Editing a minibinder against the mRNA interferase HigB

The surface that this binder covers on HigB, an mRNA interferase from Morganellaceae, spans several strands, nearby loops and the start of a helix. It mixes hydrophobic side chains with basic ones.

Target sequence: MHVISKDPFEKAARDFPNDADAIIAMYKQLKEKDFENPAELRNQFPSLDNFKYRNKWWVIDIGGQNLRMIAYIHFVNKRLYVKHIATHAEYDKLTKQYRETKE

Starting minibinder, 82 residues: NNEYKKEALEYFEYFPAIVDLVEELVEDGAEKYFTKKELKIIKKMIKDLKKRKKNIDLNSKKEAKIFIKKFNELYSYVMALI

Modelled complex:
Amino acid sequence: MHVISKDPFEKAARDFPNDADAIIAMYKQLKEKDFENPAELRNQFPSLDNFKYRNKWWVIDIGGQNLRMIAYIHFVNKRLYVKHIATHAEYDKLTKQYRETKE
Amino acid sequence: NNEYKKEALEYFEYFPAIVDLVEELVEDGAEKYFTKKELKIIKKMIKDLKKRKKNIDLNSKKEAKIFIKKFNELYSYVMALI
Repeated sequence: MHVISKDPFEKAARDFPNDADAIIAMYKQLKEKDFENPAELRNQFPSLDNFKYRNKWWVIDIGGQNLRMIAYIHFVNKRLYVKHIATHAEYDKLTKQYRETKE
Repeated sequence: NNEYKKEALEYFEYFPAIVDLVEELVEDGAEKYFTKKELKIIKKMIKDLKKRKKNIDLNSKKEAKIFIKKFNELYSYVMALI
């Protein structure tokens, strides 16, 4: 996938050194090949789930549920846009924010 | 050392991807994602980056770093709104 951008992964690895290896591994795995659809992506990342409050947004756990990546994924164009890499607490705050700002 | 040039070229690929995303969201219904003021800011940032990309000297470390910084400002602004 074309991962836009590497900056969120580099920042997260600095901010969460205990999870840095898992963060870097996810970035490399996402760049390594294209995924045609959510089922193929879920084969590689079993935690893949839809973000409840936005269509086309996806969530993948990093480091055994320590962190979550929220991304907008365009499977046709093979583009993945990283919105956030967040702790569970930050994720809960973000989901509340998106629920309240309703599409 | 060509590391800054390689990084700048990666961001040259990121930039049109962000432009395409913004255009897709505008076609879906700009008011769902952006106020008129926010969209004007986004368009100004995109115009600035288009000019910088056109005129950039890829042998200039300073110009490469500025492009990356300005791209990350656009990226962060858009991602905060959507």

All structures and binding outcomes here are model predictions, and experiments might show something different. Each design is compared with the baseline, the best binder so far.

Binder Ile18, in helix 1, rests against target Ile4 and Tyr81. Is predicted binding diminished in the I18L design?

Prediction: No, it is enhanced, and I18L joins the baseline. Leu18 only grazes target Tyr81, so the contacts do not explain the gain. Leucine's greater tendency to form helices may contribute.

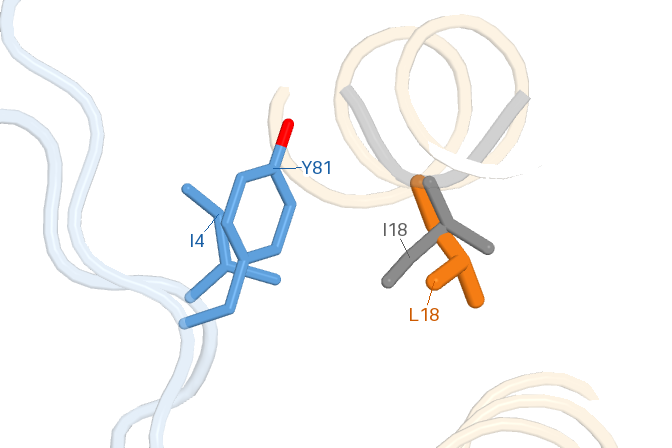
I18L near target Ile4 and Tyr81, with the old side chain gray, the new one orange and target residues blue. Throughout, dashed lines are the polar contacts of just the one model drawn; the text counts only contacts that most of the models share.

Binder Tyr33 lies in a loop and makes no lasting target contact. Imagine a design that differs from the baseline only by Y33D. How would its computed affinity compare?

Prediction: Roughly unchanged, so the baseline stands. Asp33 does not engage the target either, which probably explains the tolerance.

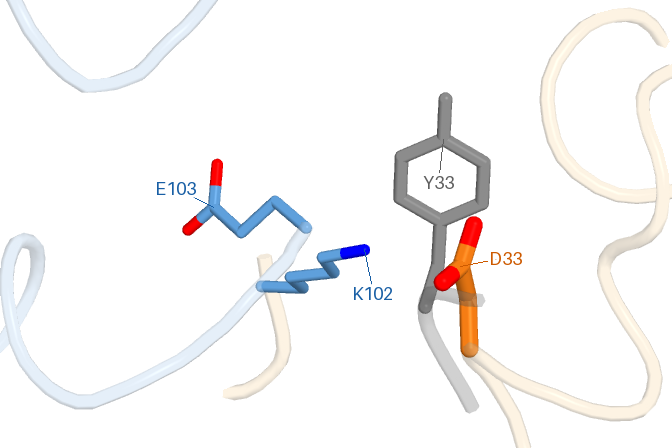
Y33D with target Lys102 and Glu103.

Binder Leu21, in helix 1, lies against target Tyr72 and Tyr81. Is the L21H design expected to bind more tightly or more loosely than the baseline?

Prediction: More loosely, so leucine stays. His21 touches both tyrosines, but binder Glu24 loses its salt bridge to target Lys56 and hydrogen bond to target Tyr72, and binder Met79 leaves target Tyr81. A polar ring probably suits this aromatic patch less well than leucine.

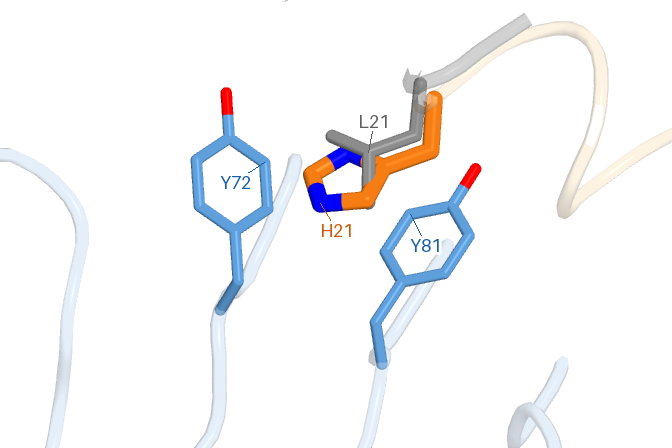
L21H with target Tyr72 and Tyr81.

Binder Leu25, one turn further along, has no consistent contact with HigB. What is the modelled verdict on L25F?

Prediction: Favorable, with stronger binding, and L25F is carried forward. Phe25 meets target Tyr72, and binder Glu24 now also leans on that ring. The larger side chain seems to span a gap that leucine cannot.

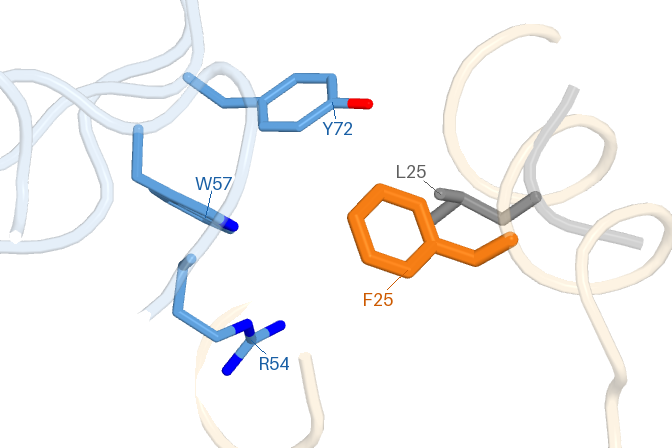
L25F with target Arg54, Trp57 and Tyr72.

Binder Pro16, in helix 1, has no regular partner on the target. Before P16V goes on an order sheet, is it expected to hurt binding?

Prediction: Yes, binding suffers greatly, and proline stays. Val16 also lacks a partner, while binder Glu7 loses its contacts, including a salt bridge to target Lys6. Local contacts offer no explanation, though proline may shape the helix in a way that positions its neighbors.

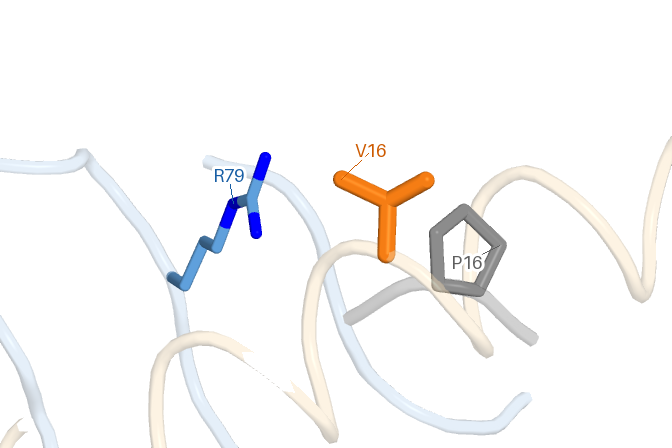
P16V with target Arg79.

Binder Ile82, at the chain's end, touches target Trp57 and hydrogen-bonds through its backbone to target Lys83. Is I82D computed to be a better, worse or equivalent binder?

Prediction: A far worse binder, so the edit is dropped. Asp82 forms a salt bridge with target Arg54 in place of the old contacts, the binder shifts, and its Glu7 parts from target Lys6. The new ion pair apparently cannot replace nonpolar contact with the tryptophan.

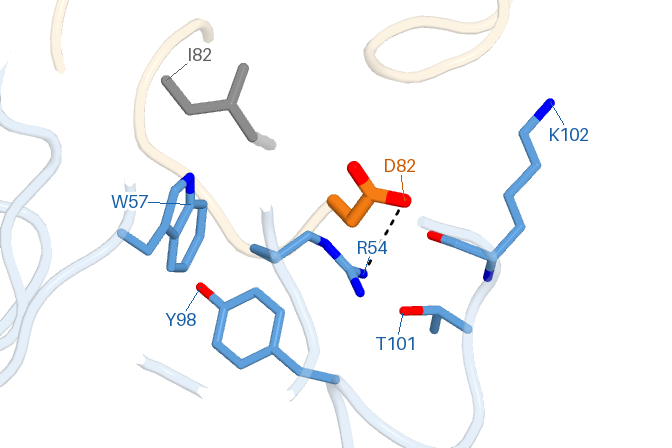
I82D with target Arg54, Trp57, Tyr98, Thr101 and Lys102.

Binder Lys43 sits in helix 2, away from the target. Does K43Y diminish predicted binding?

Prediction: No, it is about the same, and the baseline stands. Tyr43 is also out of reach, which is presumably why the swap matters little.

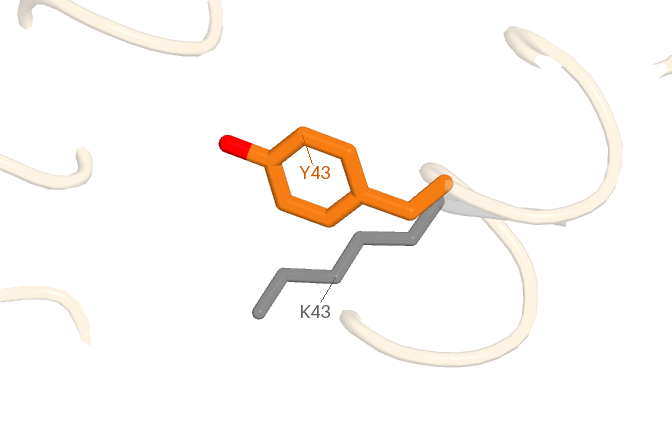
K43Y, with no target residue near enough to draw.

Binder Lys65, in helix 3, is also clear of HigB. If a design differs from the baseline only by K65E, how does its expected affinity compare?

Prediction: Comparable, and the edit is not kept. Glu65 finds no partner, so the charge reversal is probably too distant to matter.

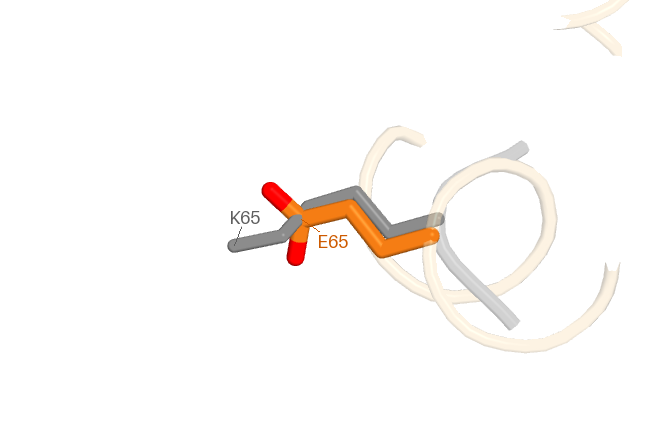
K65E, with no target residue close enough to show.

Binder Tyr14, in helix 1, lies over target Ile4 and Ser5. Does the Y14F design bind more tightly or more loosely in the model?

Prediction: More loosely, so the baseline holds. Phe14 covers the same residues, leaving the loss unexplained by contacts. Since only the hydroxyl is removed, a polar group may be useful here.

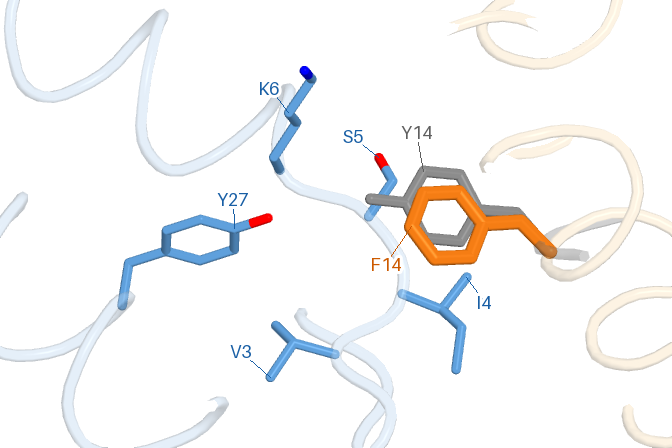
Y14F with target Val3, Ile4, Ser5, Lys6 and Tyr27.

Binder Ile82 still sits against target Trp57, with its backbone bonded to target Lys83. What is the computed verdict on I82F?

Prediction: Unfavorable, with weaker binding, so isoleucine stays. Phe82 keeps those contacts and adds packing with target Tyr72 and Lys83. However, binder Ala17, Glu24 and Met79 lose packing with target Tyr81, Tyr72 and Lys83, respectively. The bulky ring may fit only at the expense of the wider interface.

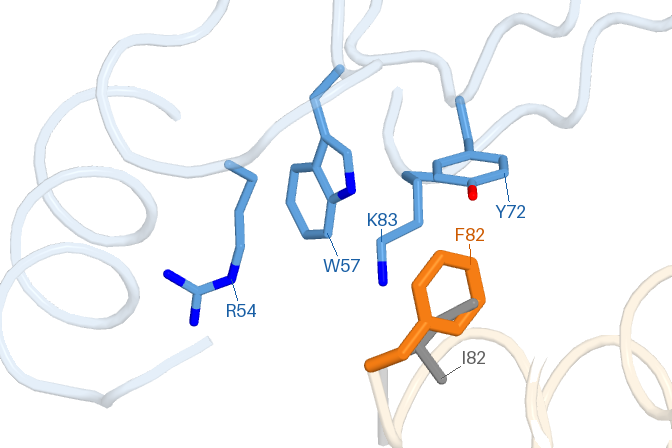
I82F with target Arg54, Trp57, Tyr72 and Lys83.

Binder Tyr75, in helix 3, touches target Ile4 and hydrogen-bonds to the target backbone at Ile4 and Val82. Should someone ordering Y75I expect it to hurt binding?

Prediction: Yes, binding suffers, and tyrosine stays. Ile75 still touches target Ile4 but cannot make those hydrogen bonds, a likely cause of the loss. Elsewhere, binder Tyr11 and Tyr14 gain contacts with target Ser5 and Val3, respectively, while binder Glu7 and Glu10 lose their salt bridges to target Lys6.

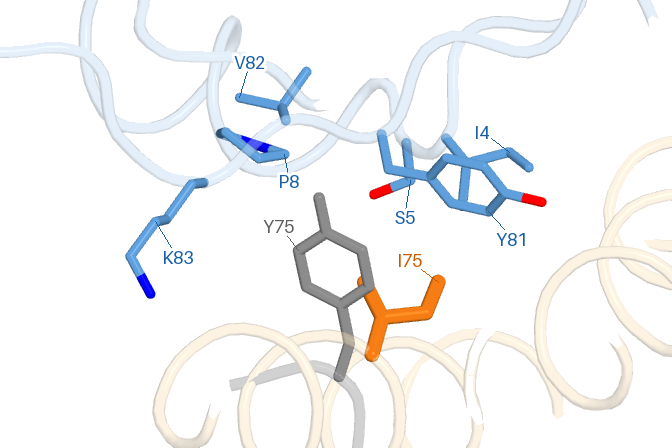
Y75I with target Ile4, Ser5, Pro8, Tyr81, Val82 and Lys83.

Binder Tyr14 still covers target Ile4 and Ser5. Is Y14H modelled as a better, worse or equivalent binder?

Prediction: A better binder, and Y14H enters the baseline. His14 touches target Ile4 and hydrogen-bonds to the target backbone at Val3 and Ile4. Binder Tyr11 now meets target Ser5 and bonds to the backbone of target Lys6, and binder Asn72 bonds to target Ser5. These hydrogen bonds seem to outweigh the lost salt bridges from binder Glu7 and Glu10 to target Lys6. A preference for a polar ring also fits the Y14F result.

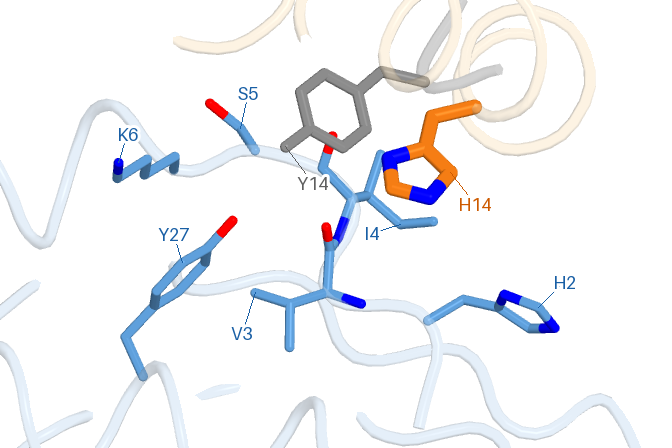
Y14H with target His2, Val3, Ile4, Ser5, Lys6 and Tyr27.

Binder Ala80, in helix 3, just brushes target Lys83. Is computed binding diminished in the A80L design?

Prediction: No, it is essentially unchanged, and alanine stays. Leu80 makes the same glancing contact, suggesting that the added bulk misses the interface.

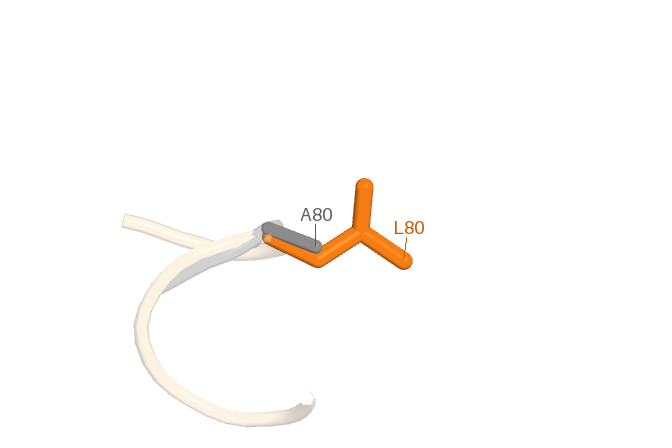
A80L, with no target residue within drawing range.

Binder Asn72, in helix 3, hydrogen-bonds to target Ser5 and touches target Asp7. Picture the baseline with N72K as its only change. How would its predicted affinity compare?

Prediction: Much lower, so asparagine stays. Lys72 forms a salt bridge with target Asp7 but gives up the bond to target Ser5. Binder Tyr11 also loses its hold on target Ser5 and Lys6, and binder Tyr75 leaves target Tyr81. A short, neutral amide probably fits this network better than a long, charged chain.

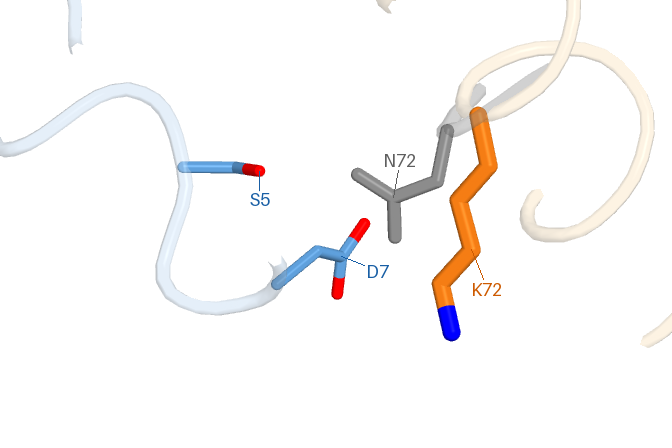
N72K with target Ser5 and Asp7.

In the current baseline, binder loop residue Tyr33 lightly touches target Arg54. Is Y33W expected to bind more tightly or more loosely?

Prediction: Neither, it binds about as well, and the baseline stands. Trp33 settles against target Arg54, but with both aspartate and tryptophan tolerated, this position appears peripheral.

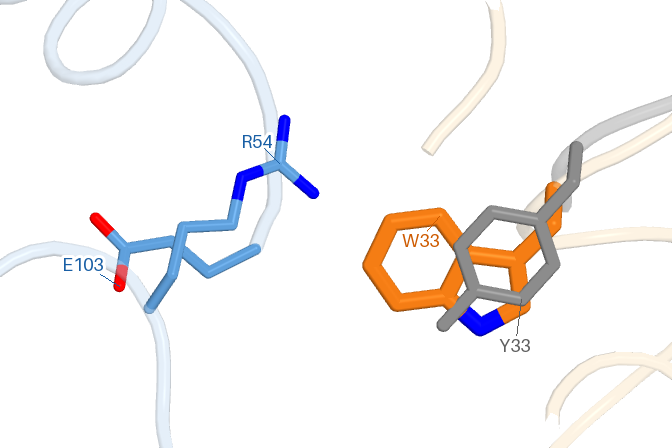
Y33W with target Arg54 and Glu103.

Binder Met79, in helix 3, nestles against target Tyr81 and Lys83, and its backbone hydrogen-bonds to that lysine. What is the modelled verdict on M79Y?

Prediction: Strongly unfavorable, with much weaker binding, so methionine stays. Tyr79 loses those contacts and only skims target Ile4. The binder moves, and its Tyr11 and His14 lose hydrogen bonds to the target backbone at Lys6 and Val3, respectively. A rigid ring probably cannot fit where flexible methionine does.

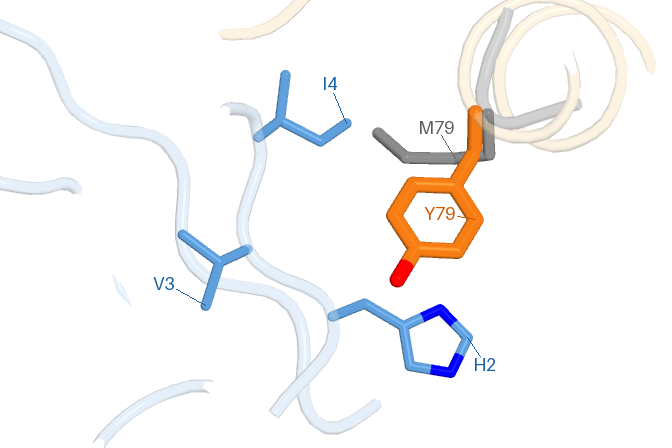
M79Y with target His2, Val3 and Ile4, the old binder superimposed on the new placement.

The best design overall is Y14H+I18L+L25F. It is predicted to bind far better than the starting binder, and its interface is modelled with confidence.

Final sequence: NNEYKKEALEYFEHFPALVDLVEEFVEDGAEKYFTKKELKIIKKMIKDLKKRKKNIDLNSKKEAKIFIKKFNELYSYVMALI

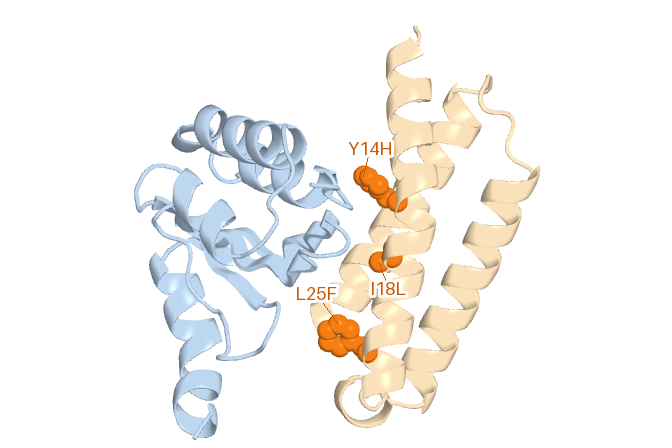
The final complex, with HigB pale blue, the binder pale orange and side chains that differ from the start as orange spheres.

The predictions favor a binder that covers HigB's aromatic patch with well-sized nonpolar side chains: binder Leu21 on target Tyr72 and Tyr81, Phe25 on target Tyr72, Met79 on target Tyr81 and Lys83, and Ile82 on target Trp57. Beside them, binder Asp20 and Glu24 pair with target Arg79 and Lys56, though no edit tests these acids directly.

They also favor hydrogen bonds to the target's backbone and its Ser5, supplied by binder Tyr11, His14, Asn72 and Tyr75. Binder Pro16 and Leu18 are preferred despite little direct contact, while the edits tried at binder positions 33, 43, 65 and 80 make little difference.

On the binder, the predictions argue against histidine at 21, a negative charge at 82, bulky rings at 79 or 82, lysine at 72, valine at 16, and side chains unable to hydrogen-bond at 14 or 75. An added salt bridge or packing contact is not expected to help if it unsettles the surrounding interface.